Substitutions in a nanobody directed at an ABM domain-containing protein

Target, an ABM domain-containing protein: MSRVTFVSRMTVKEGREADFVRLCKQLTEKVHASEPDTLYYEFFRLREPRRYAVIESFASQEAEEAHMNSAALAELGPGIIDCLDGEYVREYLDPFEAP

Starting nanobody (VHH): EVQLVESGGGLVQAGGSLGLSCSASGLILGSNATGWYRQAPGKQREFVARITSRGGTDYADTVKGRFTISRDNAKNTVYLQMNSLKPEDTAVYYCSSLTRRMRFYWGQGTLVTVSS

In silico complex, binder last:
């Protein structure tokens, strides 16, 4: 019932952007193919060098949990994290009509 | 502080069996996708097995039918039963748990050596 939406921002290690983009594309394709309750899932380049974001929106907390438990994330997630310089910074986005 | 501790590694002959365990503190394994990865000398770390928060399991093709992952929520422990071991299974085995904030926690690893 309650949608879950967030944006996460990250920095990629110098020399690792090609690997990062490739892995993120593979993950995005698998998410779109296998997760009907994931309403939005896209990675973006930010305008500053080596800065990226992902916007994720799920139909429910259960849909977010299903994504976190997915085979795609288990397979591709470690490689994506290995490309990062530091931690994710996540910000949850609530709609104006939230309960 | 989060800690994952693997145990059960050792030397075993080809065809044998070995059971690994991963105990956690500072993290509830049953709330996360938790799994096993392995790294052989000179190779990249590879996925072995995963158990989800809801109990679903998945395995790498190279271990299907030989390895079984399970979880005991009361002990906050995940297990990997390895049967019909081959020399190619020789590796350091790592336990990992993925949080909702996309953080993979890793143990220090336990060495499994399969001799021919």
């Amino acid at each position: 019932m309650s949608r879950v939406t967030f944006v996460s921002r990250m920095t990629v290690k110098e020399g690792r952007e090609a690997d990062f983009v490739r892995l993120c594309k593979q993950l995005t394709e698998k998410v779109h193919a296998s997760e009907p309750d994931t309403l939005y899932y896209e990675f973006f380049r930010l305008r500053e060098p080596r800065r990226y974001a992902v916007i994720e929106s799920f139909a429910s907390q259960e849909a977010e949990e299903a994504h976190m438990n997915s085979a795609a994330l288990a397979e591709l997630g470690p490689g994506i994290i290995d490309c990062l310089d530091g931690e994710y910074v996540r910000e949850y986005l609530d709609p104006f009509e939230a309960p | 502080e989060v800690q994952l501790v693997e145990s059960g590694g050792g030397l075993v002959q080809a065809g044998g069996s070995l059971g690994l365990s991963c105990s956690a503190s500072g993290l509830i394994l049953g709330s996360n996708a938790t799994g096993w990865y392995r790294q052989a000398p000179g190779k990249q770390r590879e996925f072995v097995a995963r158990i989800t928060s809801r109990g679903g399991t998945d395995y790498a093709d190279t271990v299907k039918g030989r390895f079984t992952i399970s979880r005991d929520n009361a002990k906050n422990t995940v297990y990997l039963q390895m049967n019909s071991l081959k020399p190619e299974d020789t590796a350091v085995y790592y336990c990992s748990s993925l949080t909702r904030r996309m953080r993979f926690y890793w143990g220090q690893g336990t060495l499994v050596t399969v001799s021919s």

The site combines a mostly helical stretch of the target, from Q61 to D82, with nearby loop and strand residues including Y88 and R90. The nanobody's CDR1 and CDR2 meet target N69, its framework covers target A74 and P78, and its CDR3 reaches across target M68 and L73 to R90. Numbering is sequential along each chain, not by an antibody scheme, and all substitutions are in the binder. None of these nanobodies has been made or assayed; structures and outcomes alike are computed.

Step 1. The predicted affinity conferred by R100V trails that of the starting design. In CDR3, R100 forms a salt bridge with target E64 and a backbone hydrogen bond to target R90. Valine has neither the reach nor the charge for that bridge, a likely cause, although the variant yields no reliable pose.

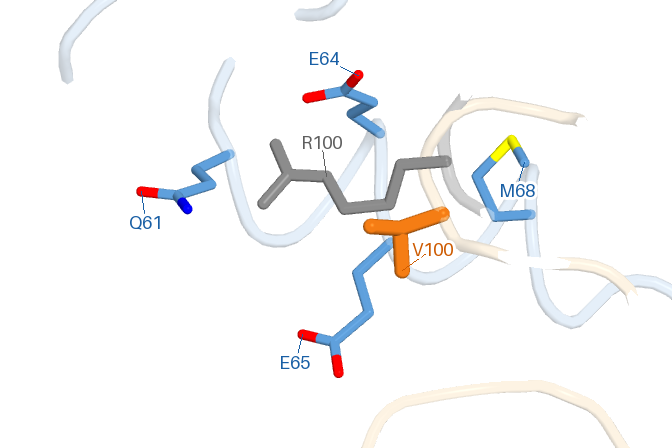
R100V overlaid on the earlier pose, with the old side chain gray, the new one orange and target Q61, E64, E65 and M68 blue. In every panel, a dashed line is a polar contact in that particular model; a bond that most other predictions lack is treated as absent in the text.

Step 2. D58E is evaluated for its effect on binding, and the prediction is unfavorable. D58, in CDR2, only grazes target A71, and the glutamate variant cannot be placed with confidence. So faint a contact does not explain the loss.

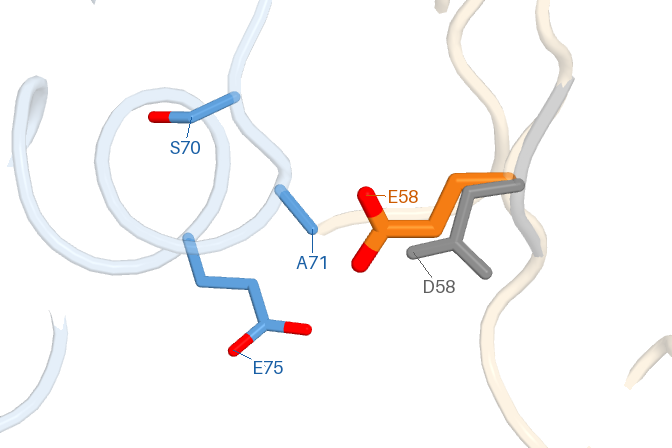
D58E overlaid on the earlier pose, beside target S70, A71 and E75.

Step 3. Modelled engagement of the target by the R50S+M102F variant wanes. R50 in CDR2 hydrogen-bonds to the backbone of target N69 and rests against A71, while M102 in CDR3 lies against target M68, L73 and Y88. Serine may be too short or phenylalanine too rigid, but the variant's pose is uncertain and the two effects cannot be separated.

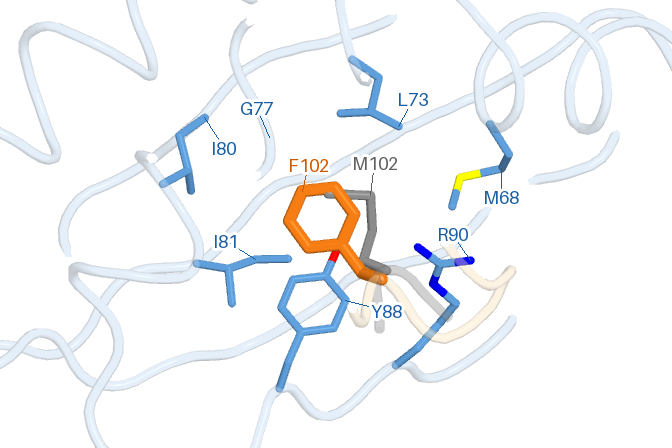
M102F among target M68, L73, I81, Y88 and R90.

Step 4. The predicted grip of the R54Y variant on the target loosens. R54 in CDR2 forms a salt bridge with target E65. No dependable pose emerges for the variant, but a bulky, neutral ring may be a poor fit beside this acidic stretch of helix.

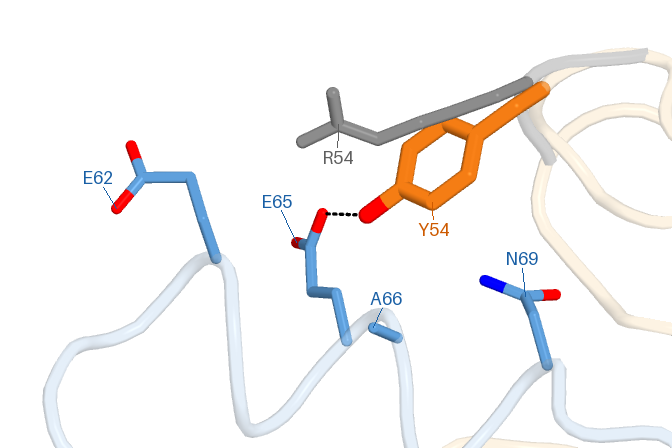
R54Y beside target E62, E65, A66 and N69.

Step 5. A33H counts as a loss for predicted binding. The small A33 of CDR1 sits against target N69, where an imidazole ring may lack room, though no trustworthy pose confirms this. The starting sequence remains the working design.

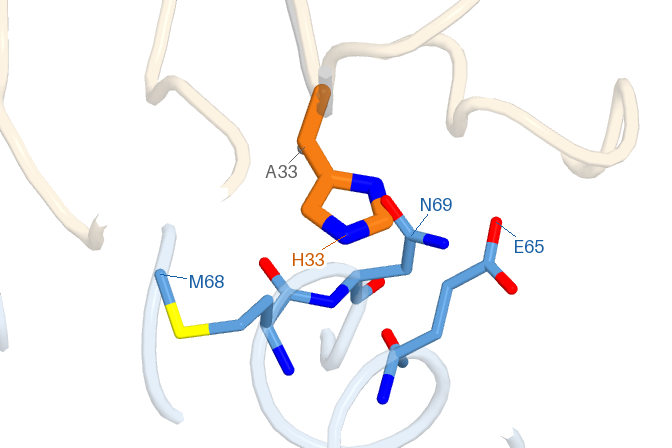
A33H overlaid on the earlier pose, near target E65, M68 and N69.

Step 6. The computed affinity conferred by R101E exceeds that of the working design. R101 in CDR3 has no stable partner, and the glutamate merely brushes target Y88, so direct contacts explain little. Removing a positive charge near target R90 may help. R101E is carried forward.

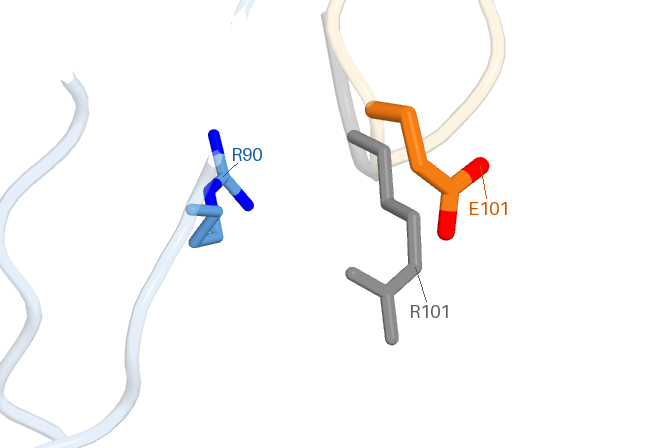
R101E beside target R90.

Step 7. For S53T+R103Q, the predicted effect on binding is favorable. In CDR2, T53 keeps the serine's hydrogen bond to target N69 and adds one from its own backbone, perhaps because the branched side chain steadies the loop. In CDR3, Q103 gives up the arginine's salt bridge with target E87, and elsewhere binder A33 loses its packing against target N69. Neither substitution can be credited alone, and both are kept.

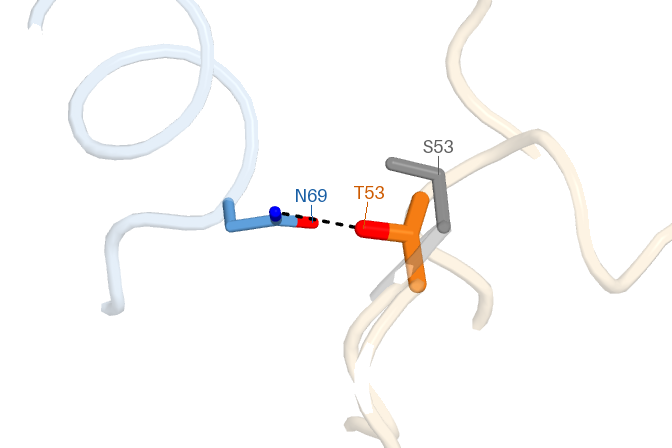
S53T beside target N69.

Step 8. Engagement by the M102T variant is predicted to weaken. Threonine makes a backbone hydrogen bond to target Y88 and a hydrogen bond to target R90, and the backbone of binder E101 also gains a bond to Y88. These apparently fail to repay the loss of methionine's packing against target M68, L73 and Y88.

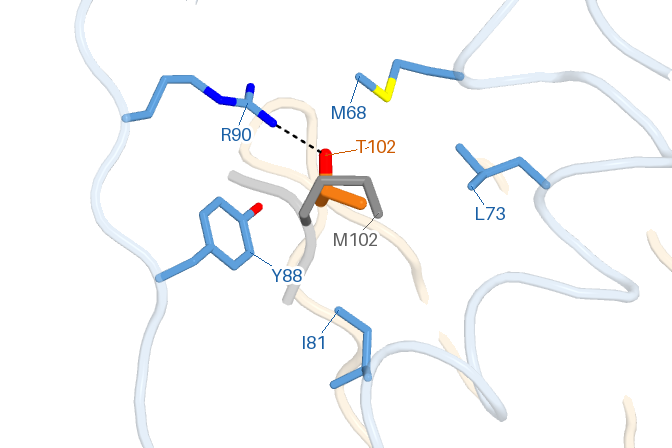
M102T among target M68, L73, I81, Y88 and R90.

Step 9. The modelled grip of the A33L+T99L variant loosens sharply. A33 lightly touches target M68 and N69, and T99 in CDR3 skims target M68. The variant has no well-defined pose. Light contact need not mean spare room, and either leucine could crowd the helix.

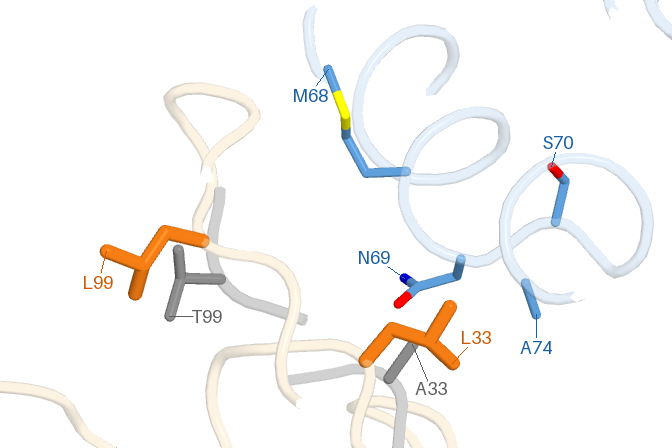
A33L+T99L near target M68, N69, S70 and A74.

Step 10. R100P counts as a heavy loss for predicted binding. Proline can supply neither arginine's salt bridge with target E64 nor a backbone NH, and its ring may distort the segment that hydrogen-bonds to target R90. With no reliable pose, this remains an inference.

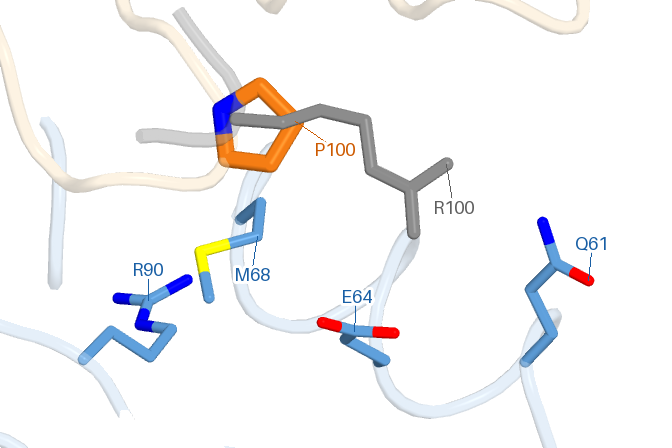
R100P near target Q61, E64, M68 and R90.

Step 11. The expected affinity conferred by R54D falls far below that of the working design. An acid replaces the arginine that pairs with target E65, plausibly turning attraction into repulsion. The variant's placement on the target is unresolved.

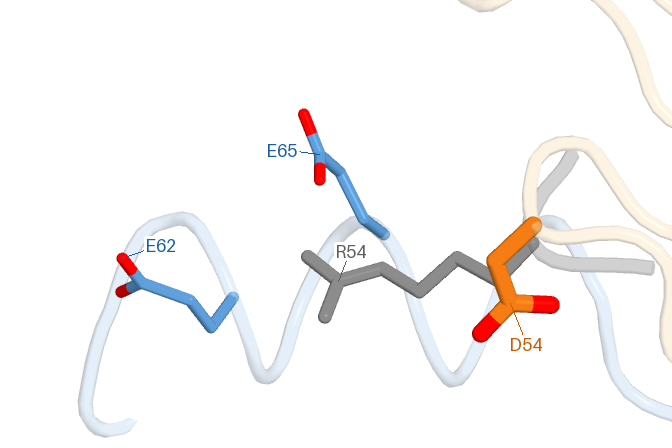
R54D beside target E62 and E65.

Step 12. M102E is assessed for binding, and the computed verdict is favorable. Glutamate keeps methionine's packing against target M68, though not against L73 or Y88. It lies along target R90 and forms a salt bridge with it, hydrogen-bonds to target H67, and bonds through its backbone to Y88. Binder E101 gains a backbone bond to Y88 too, and binder T53 settles against target N69. Length combined with a charged tip seems to suit this partly polar pocket, despite the like charge of target E56 nearby. M102E joins the working design.

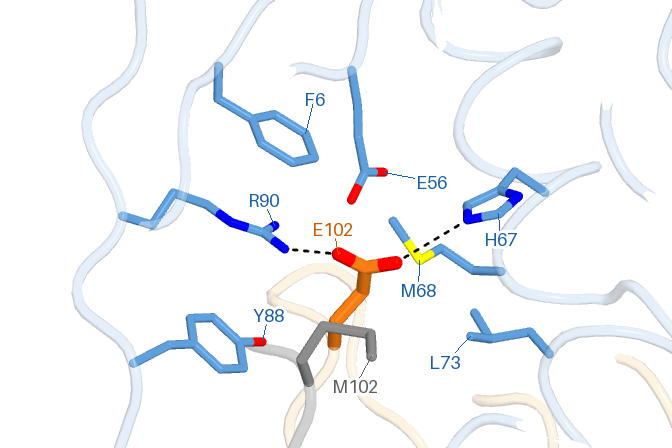
M102E among target E56, H67, M68, L73, Y88 and R90.

Step 13. Predicted engagement by the G30S+E102M variant declines. Position 30 in CDR1 makes no lasting contact as either residue. Methionine again lies against target M68, L73 and Y88 but forfeits the bonds to target H67 and R90, and the backbone bonds from binder 101 and 102 to Y88 disappear. Given step 12, the reversion is the likelier cause.

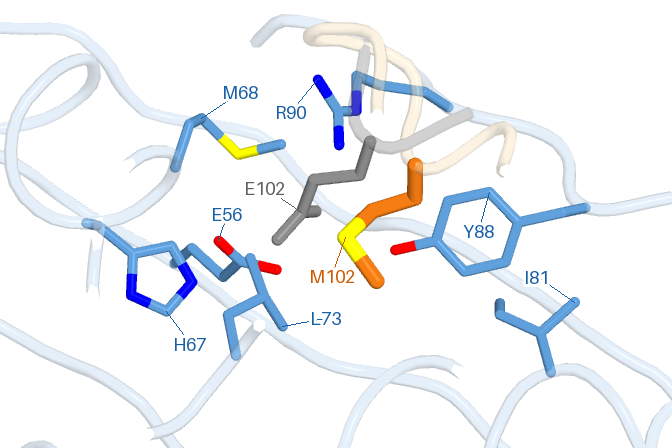
E102M among target E56, H67, M68, L73, Y88 and R90.

Step 14. The computed grip of the T52Q+E102Y variant slackens greatly. T52 in CDR2 rests on target N69, and E102 bonds to target H67 and R90. Both replacements are larger and tyrosine removes the charge, but no credible pose emerges and either could be responsible.

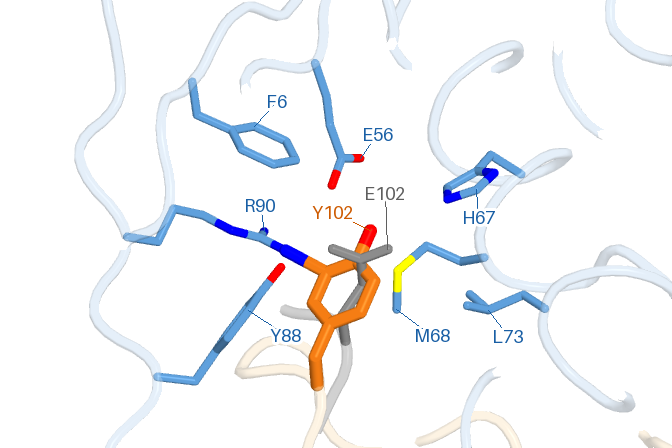
E102Y among target F6, E56, H67, M68, Y88 and R90.

Step 15. R50W+R54G counts as a gain for predicted binding. Tryptophan preserves arginine's hydrogen bond to the backbone of target N69 and shifts its packing from target A71 to A74, while binder A33 regains its packing against N69. Glycine abandons the salt bridge with target E65, which is evidently dispensable in this setting. The indole's broad face or a more flexible CDR2 could account for the gain, and the two substitutions are carried forward together.

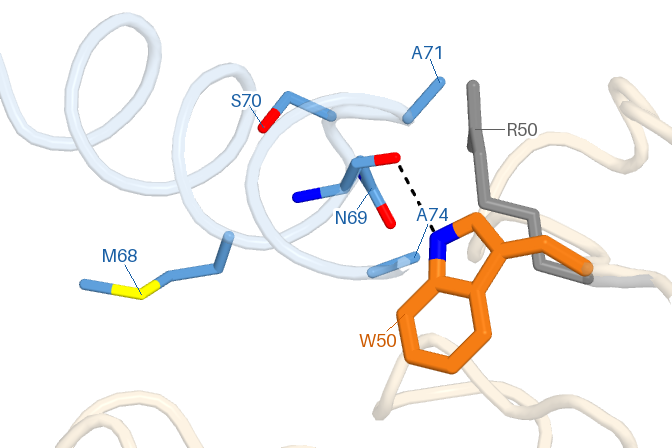
R50W beside target M68, N69, S70, A71 and A74.

Step 16. The predicted affinity conferred by E102F trails that of the working design by a wide margin. Phenylalanine contacts target M68, L73, I81 and Y88, and binder F104 also gains contact with I81. However, glutamate's bonds to target H67 and R90 vanish, as do the backbone bonds from binder 101 and 102 to Y88. Hydrophobic contact appears a poor substitute for this polar network.

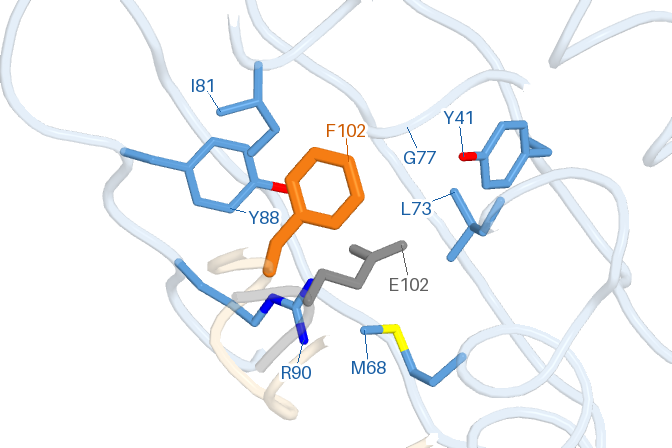
E102F among target M68, L73, I81, Y88 and R90.

Step 17. For E101W, the modelled effect on binding is unfavorable. The backbone of E101 hydrogen-bonds to target Y88 and R90, whereas that of W101 keeps only the bond to Y88. The large neutral ring may shift the loop, or suit the neighborhood of R90 less well than an acid does.

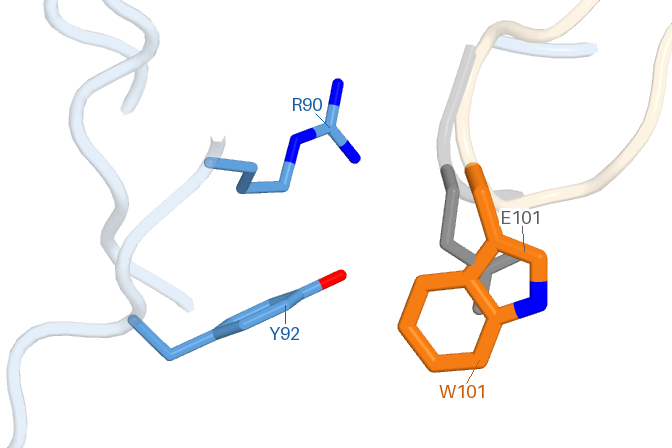
E101W beside target R90 and Y92.

The best design is that of step 15, which carries R50W+S53T+R54G+R101E+M102E+R103Q. It is predicted to bind far better than the starting nanobody, and its interface is modelled with confidence.

Final nanobody: EVQLVESGGGLVQAGGSLGLSCSASGLILGSNATGWYRQAPGKQREFVAWITTGGGTDYADTVKGRFTISRDNAKNTVYLQMNSLKPEDTAVYYCSSLTREEQFYWGQGTLVTVSS

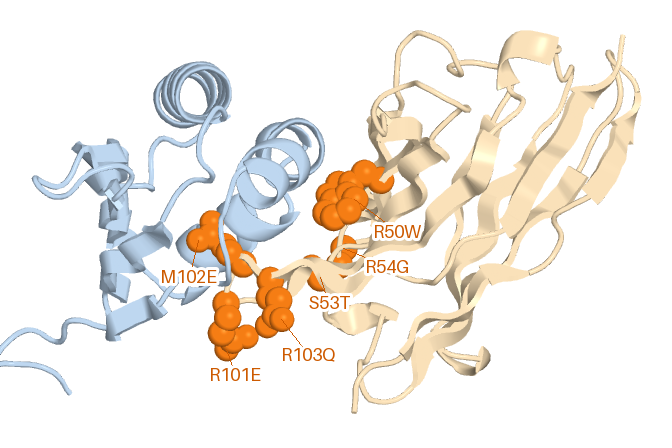
The final complex, with the target pale blue, the binder pale orange and side chains that differ from the start as orange spheres.

Against this target, the predictions favor a CDR3 whose backbone at positions 100 to 102 hydrogen-bonds to target Y88 and R90. Binder position 102 does best with glutamate, which lies against target M68 and L73 while bonding to H67 and R90. Glutamate is also preferred at 101, and arginine at 100, where it pairs with target E64 or, in the final model, E65. Around target N69, the favored binder residues are the compact A33, T52 and T53, with W50 and G54 supported only as a pair. Binder Y37, F47, L98, F104 and W106 provide nonpolar cover for the target's helical surface, and binder R45 pairs with target D82, although none of these is varied.

The predictions disfavor threonine, methionine or aromatic rings at binder position 102, valine or proline at 100, tryptophan at 101, glutamate at 58, added bulk at 33, and tyrosine or especially aspartate at 54.